Designing a nanobody against a bacterial RelE/StbE toxin

The target was a bacterial mRNA interferase toxin of the RelE/StbE family, from a type II toxin-antitoxin system: MREVIITSSFKKDYKRLKRSARYNMDELQKVVEQLSISILPLAQKYRDHSLTGNLNYCRECHIRPDWLFIYRLDENDLVLVRTGSHSDLSNLQNG

The starting binder was a nanobody of 112 residues: EVQLVESGGGLVQAGGSLRLSCVASGITISGRFMAWYRQPPGNERDWVATIGYTGTNSADSVKGRFTVSRDNAKNTLYLQMNSLEPEDTATYYCWDFLDFIWGQGTLVTVSS

This is the structural model for those sequences.
Amino acid sequence: MREVIITSSFKKDYKRLKRSARYNMDELQKVVEQLSISILPLAQKYRDHSLTGNLNYCRECHIRPDWLFIYRLDENDLVLVRTGSHSDLSNLQNG
Amino acid sequence: EVQLVESGGGLVQAGGSLRLSCVASGITISGRFMAWYRQPPGNERDWVATIGYTGTNSADSVKGRFTVSRDNAKNTLYLQMNSLEPEDTATYYCWDFLDFIWGQGTLVTVSS
Repeated sequence: MREVIITSSFKKDYKRLKRSARYNMDELQKVVEQLSISILPLAQKYRDHSLTGNLNYCRECHIRPDWLFIYRLDENDLVLVRTGSHSDLSNLQNG
Repeated sequence: EVQLVESGGGLVQAGGSLRLSCVASGITISGRFMAWYRQPPGNERDWVATIGYTGTNSADSVKGRFTVSRDNAKNTLYLQMNSLEPEDTATYYCWDFLDFIWGQGTLVTVSS
């Protein structure tokens, strides 16, 4: 069982996606809920995987094919790190 | 307009019980990922308990003493607080994930 911690970067990403109206935020909520109560592994459609480099200790899944969600799991915490399209998040991969 | 309004706070002796309410308007709370937080005097806001579509989760410090629930017909989220301790003294807030909306809070004071 995990506390959900929302980073400032995630909040900014989230508000941007919500304003665009192209994203059904219920889909992100479902994944956040599953991770908070430790329903693992995520379904294969989410293509959940570990990240490396600057985002070591983070995982990435696909809410939709071009809708990424980056998070970190600790024993007691679920940290919401970033969300957006591949284009929105491309700088994180280059670091 | 989405609003969350907490009530039910007050002064209680250690070992006592309180039930907090959070009445929602502008949204239907059924199935939503919602939570209770608390802010002790002079401290940061701490997570207390979460309710979602599939279940509930609570902080270790309140596990077994606090229970989160909702009444969909009344569009109301509850926090049942039992075996209260002075450390539970705080302003309690309800929160909705989808709209990132907080209530104004309700004060709980637990006297020794």

The site combined helical target residues, including Tyr14, Lys18, Gln29 and Glu33, with strand residues such as Val4, Ile6 and Leu80. The binder's CDR1 loop set Phe33 against Val4, Gln29, Val32 and Glu33, while CDR2 hydrogen-bonded to Glu33. CDR3 covered Ile6, Tyr14 and their neighbors and formed a salt bridge with Lys18.

Numbering runs sequentially along each chain, not by an antibody scheme. All structures and binding effects here were predicted, not measured. Each step altered the incumbent, the best design so far, and was compared with it.

The first step changed binder arginine 32 to threonine, and computed binding went down. Both residues only grazed target Gln29, so the contacts did not explain the loss. Arginine stayed.

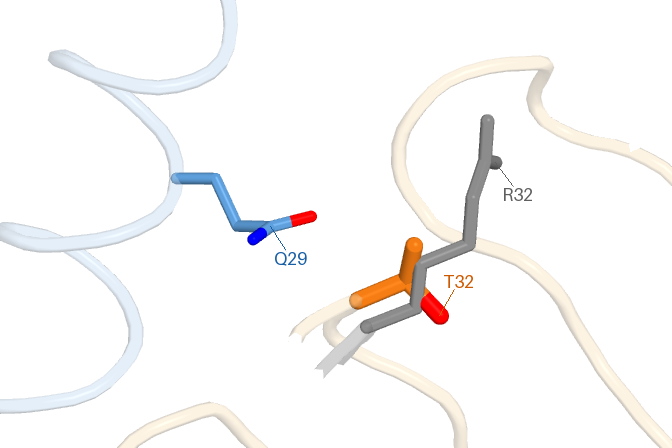
Arginine 32 to threonine near target Gln29, with the old side chain gray, the new one orange and target residues blue. Only one of the repeated predictions is pictured each time, with dashes for its possible hydrogen bonds; the text follows the consensus of the predictions, so the two can differ.

Changing tyrosine 53 to glutamate brought a predicted gain and a new incumbent. The backbone hydrogen bond to target Glu33 persisted, and binder Phe33 picked up contact with target Ser36. The benefit may therefore have been indirect, through the way the loops settled.

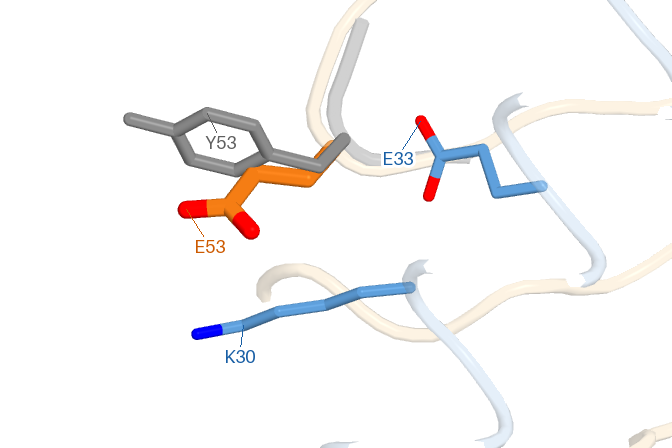
Tyrosine 53 to glutamate, with target Lys30 and Glu33.

Aspartate 99 to glutamate gave a predicted loss and was dropped. Either acid formed the salt bridge with target Lys18, but binder Tyr37 lost a hydrogen bond to the backbone of target Val4. Perhaps fitting the longer side chain shifted the binder.

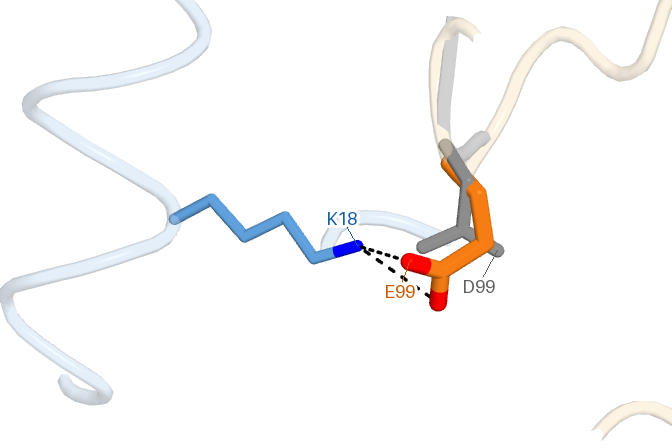
Aspartate 99 to glutamate, with target Lys18.

With phenylalanine 100 to leucine, computed binding went up, and the change was kept. The ring had lain against target Ile6, Phe10, Lys11 and Tyr14, whereas leucine met only Tyr14. Meanwhile binder Phe97 recovered its starting contact with Ile6, suggesting that a smaller neighbor let it sit better.

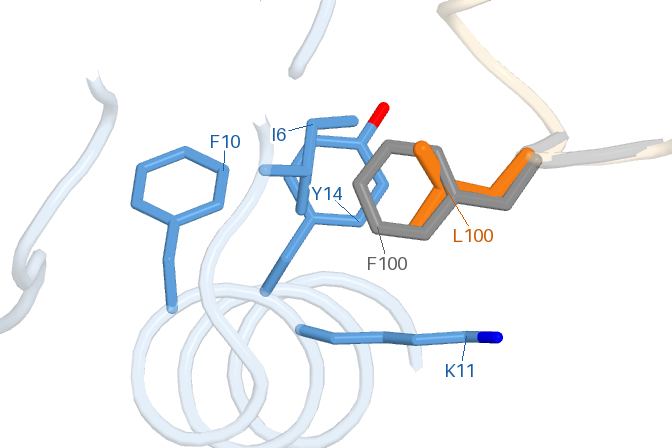
Phenylalanine 100 to leucine, with target Ile6, Phe10, Lys11 and Tyr14.

The next step combined arginine 32 to tyrosine, phenylalanine 33 to tyrosine and leucine 98 to histidine, for a large predicted loss. Binder Tyr33 hydrogen-bonded to target Ser36 but no longer packed against Val32, Ser36 or Ile37. His98 retained the backbone hydrogen bonds while losing leucine's contacts with target Met25, Asp26 and Gln29. New hydrogen bonds, including one from the binder's Gly31 backbone to Gln29, apparently could not repay the lost packing. No single change could be blamed, and none was kept.

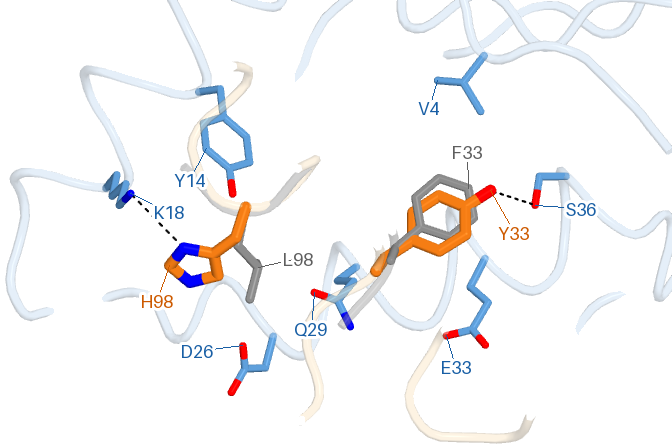
Phenylalanine 33 to tyrosine and leucine 98 to histidine, with target Val4, Tyr14, Lys18, Asp26, Gln29, Glu33 and Ser36.

Phenylalanine 33 to asparagine sent computed binding far down and was discarded. The variant could not be placed reliably on the target. A small polar amide was probably a poor substitute for a ring covering the target's nonpolar Val4, Val32 and Ile37.

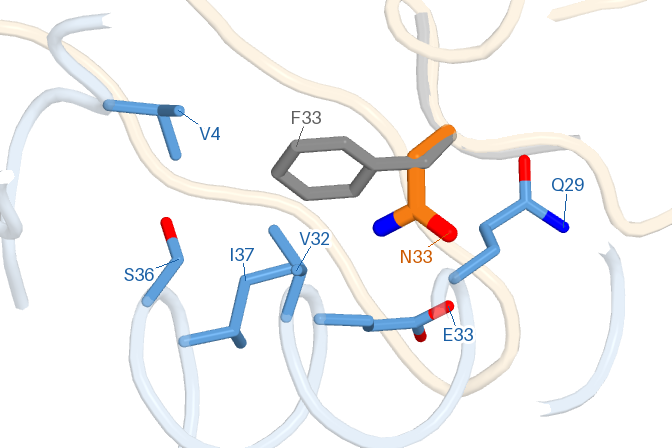
Phenylalanine 33 to asparagine, overlaid on the incumbent's pose, with target Val4, Gln29, Val32, Glu33, Ser36 and Ile37.

Phenylalanine 33 to leucine left computed binding about level, so phenylalanine remained. Leucine reached less of the target, yet still lay against Gln29, Val32 and Glu33 and kept the backbone bond to Gln29. This suggested that nonpolar character mattered more here than an aromatic ring.

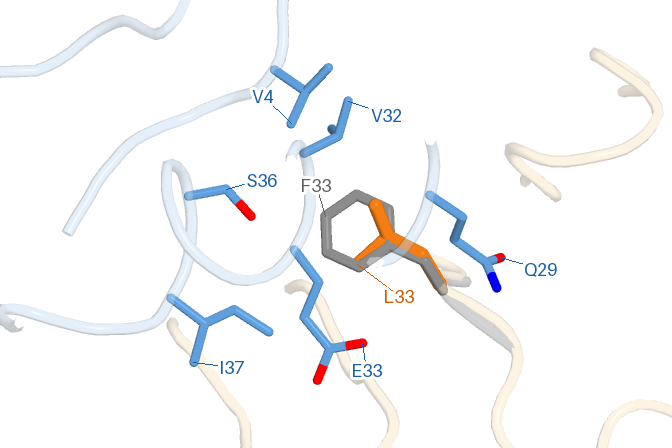
Phenylalanine 33 to leucine, with target Val4, Gln29, Val32, Glu33, Ser36 and Ile37.

Together, arginine 32 to proline, glycine 55 to glutamate and leucine 100 to isoleucine produced a large predicted loss, and the incumbent stood. Arg32 and Gly55 had only brushed the target, while Leu100 had rested on its Tyr14. The variant's placement was too uncertain to read contacts from, though adding proline or removing glycine could have strained the loops.

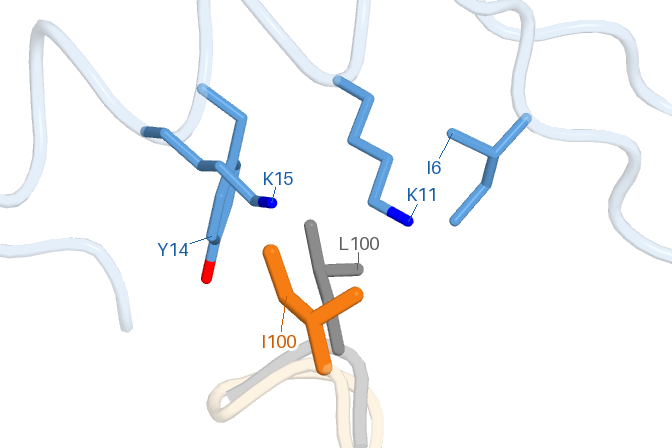
Leucine 100 to isoleucine, overlaid on the incumbent's pose, with target Ile6, Lys11, Tyr14 and Lys15.

After glycine 31 to valine, phenylalanine 97 to asparagine and aspartate 99 to glutamate, computed binding went down sharply, and all were set aside. No dependable model of the complex emerged. Phe97 had nestled among target Ile6, Tyr14, Gln29, Val32 and Leu80, so putting a polar residue in that largely hydrophobic patch was a plausible cause, though never tested alone.

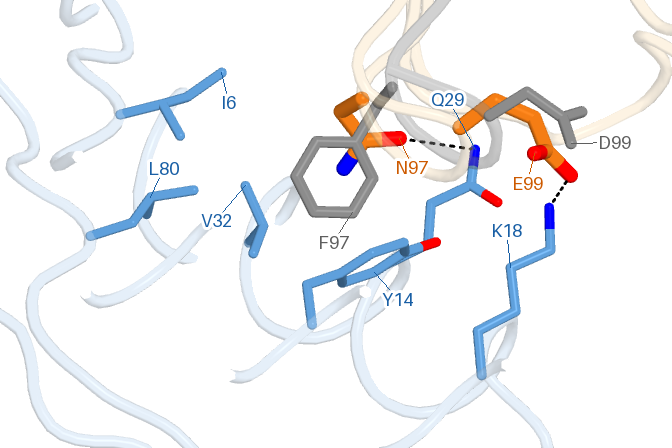
Phenylalanine 97 to asparagine and aspartate 99 to glutamate, with target Ile6, Tyr14, Lys18, Gln29, Val32 and Leu80.

Threonine 54 to leucine made little predicted difference and was not adopted. Leucine traded threonine's side-chain hydrogen bond to target Glu33 for packing against Glu33, Gln34 and Ile37, while binder Phe33 lost touch with target Ser36 and Ile37. These effects may have canceled.

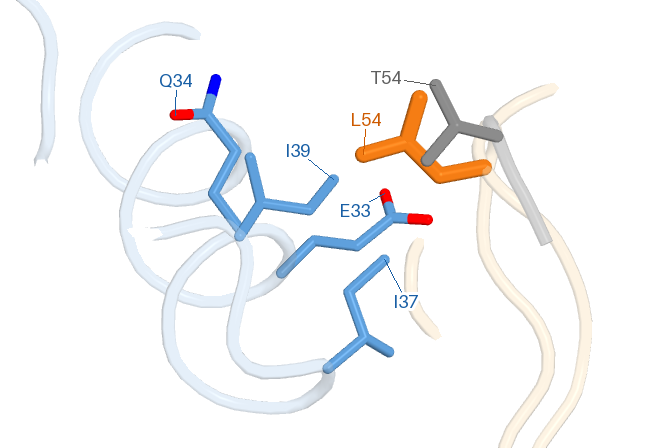
Threonine 54 to leucine, with target Glu33, Gln34, Ile37 and Ile39.

Phenylalanine 33 to tyrosine, glutamate 53 to serine and leucine 100 to phenylalanine jointly caused a large predicted loss, leaving the incumbent in place. Binder Tyr33 again exchanged packing for a hydrogen bond to target Ser36. Ser53 added a bond to target Glu33, and Phe100 regained its broader contacts. Both designs carrying Tyr33 fared poorly, but this one also replaced two previously favored residues, so the cause remained uncertain.

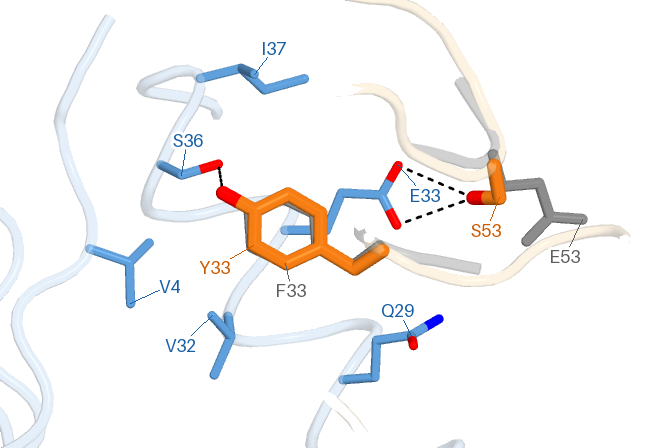
Phenylalanine 33 to tyrosine and glutamate 53 to serine, with target Val4, Gln29, Val32, Glu33, Ser36 and Ile37.

Threonine 54 to leucine, asparagine 57 to glycine and aspartate 99 to glutamate yielded a predicted gain, and all entered the incumbent. Leu54 lay against target Glu33 and Ile37, and Glu99 kept the bridge to Lys18. Gly57 largely gave up asparagine's contact with target Met1, which binder Thr50 now met, while Phe33 drew away from target Val32, Ser36 and Ile37. Leu54 alone had been neutral, and Glu99 unfavorable in an earlier background, so either the glycine or the combination may have been responsible.

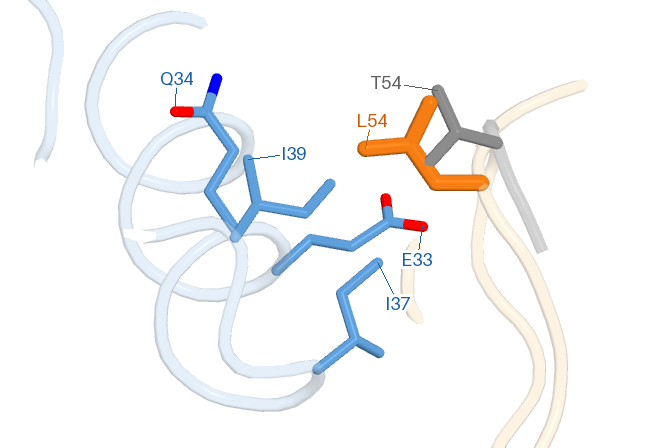
Threonine 54 to leucine, with target Glu33, Gln34, Ile37 and Ile39.

With threonine 56 to serine, computed binding held roughly steady, and threonine stayed. Both residues merely skimmed target Met1, so the missing methyl group probably mattered little.

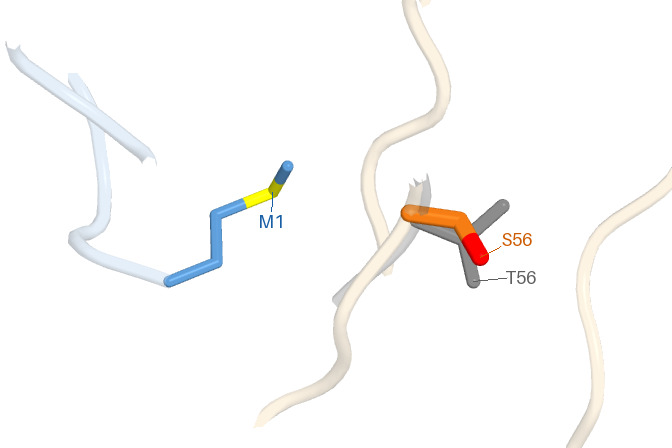
Threonine 56 to serine, with target Met1.

Phenylalanine 97 to aspartate, leucine 98 to tyrosine and glutamate 99 to glutamine led to a large predicted loss and were rejected. The model found no trustworthy arrangement for the pair. A charge in the hydrophobic patch, extra bulk beside target Met25 and Asp26, and removal of the acid facing Lys18 could each have contributed.

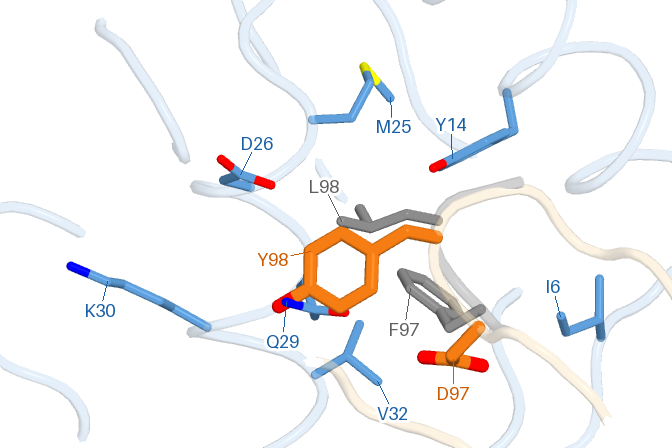
Phenylalanine 97 to aspartate and leucine 98 to tyrosine, overlaid on the incumbent's pose, with target Ile6, Tyr14, Met25, Asp26, Gln29, Lys30 and Val32.

Glutamate 53 to histidine was predicted to be about neutral, and the incumbent held. The hydrogen bond to target Glu33 survived, as suited an interaction made through the backbone.

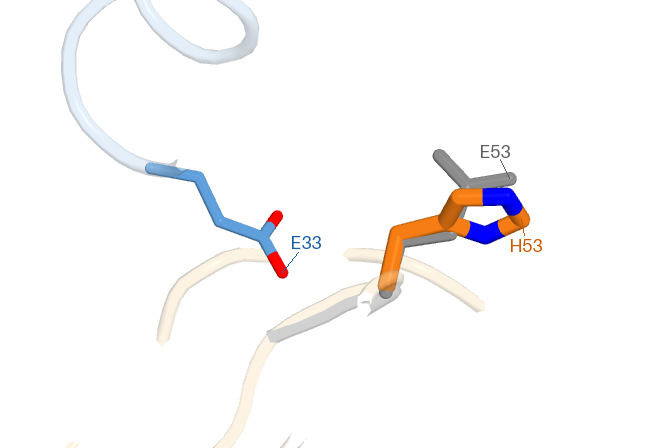
Glutamate 53 to histidine, with target Glu33.

Leucine 54 to valine scarcely moved computed binding, so leucine was retained. The shorter side chain lost target Ile37, but new backbone hydrogen bonds, from binder Gly55 to target Glu33 and from binder Leu98 to target Lys18, may have compensated.

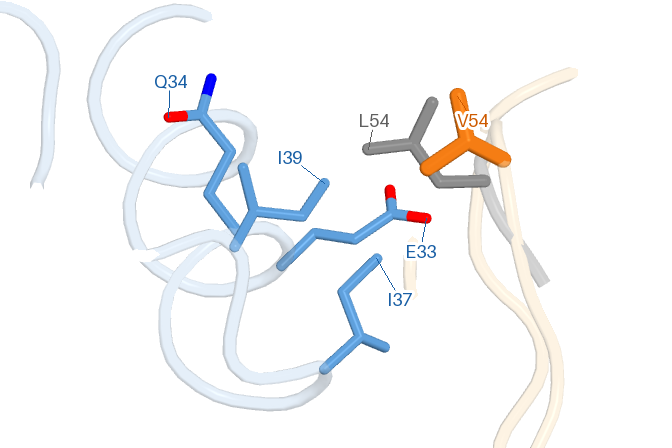
Leucine 54 to valine, with target Glu33, Gln34, Ile37 and Ile39.

Glutamate 53 to aspartate left computed binding essentially unchanged and was not carried forward. The shorter acid made the same backbone bond to target Glu33, again suggesting a fairly tolerant position.

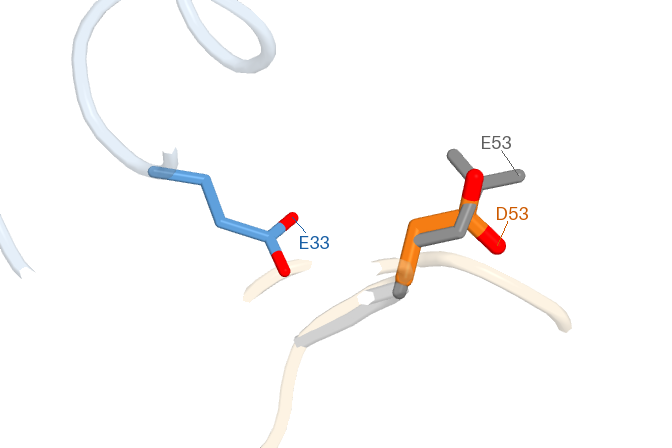
Glutamate 53 to aspartate, with target Glu33.

The best design carried tyrosine 53 to glutamate, threonine 54 to leucine, asparagine 57 to glycine, aspartate 99 to glutamate and phenylalanine 100 to leucine. It showed a large predicted gain over the start and a confidently modeled interface. Its sequence was: EVQLVESGGGLVQAGGSLRLSCVASGITISGRFMAWYRQPPGNERDWVATIGELGTGSADSVKGRFTVSRDNAKNTLYLQMNSLEPEDTATYYCWDFLELIWGQGTLVTVSS

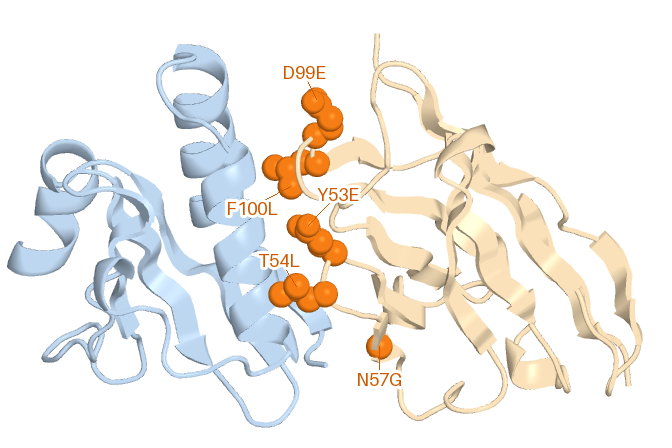
The whole final complex, with the target pale blue, the binder pale orange and side chains that differ from the start as orange spheres.

Overall, the predictions favored an interface carried by nonpolar binder residues: Phe33 against target Val4, Gln29 and Glu33, Phe97 in the patch around Ile6, Tyr14, Val32 and Leu80, and Leu98 beside Met25, Asp26 and Gln29. Leucine served about equally well at binder position 33, while the evidence for 97 and 98 came only from contacts and combined changes.

Around that core, they favored leucine over phenylalanine at 100, and the best design retained an acid at 99 facing target Lys18. Positions 53 and 54 held target Glu33 through backbone hydrogen bonds, accepting glutamate, aspartate or histidine at 53 and threonine, leucine or valine at 54. Gly57 and Glu99 were favored only as a set with Leu54. The predictions argued against making binder positions 33, 97 and 98 more polar, even where doing so offered a new hydrogen bond.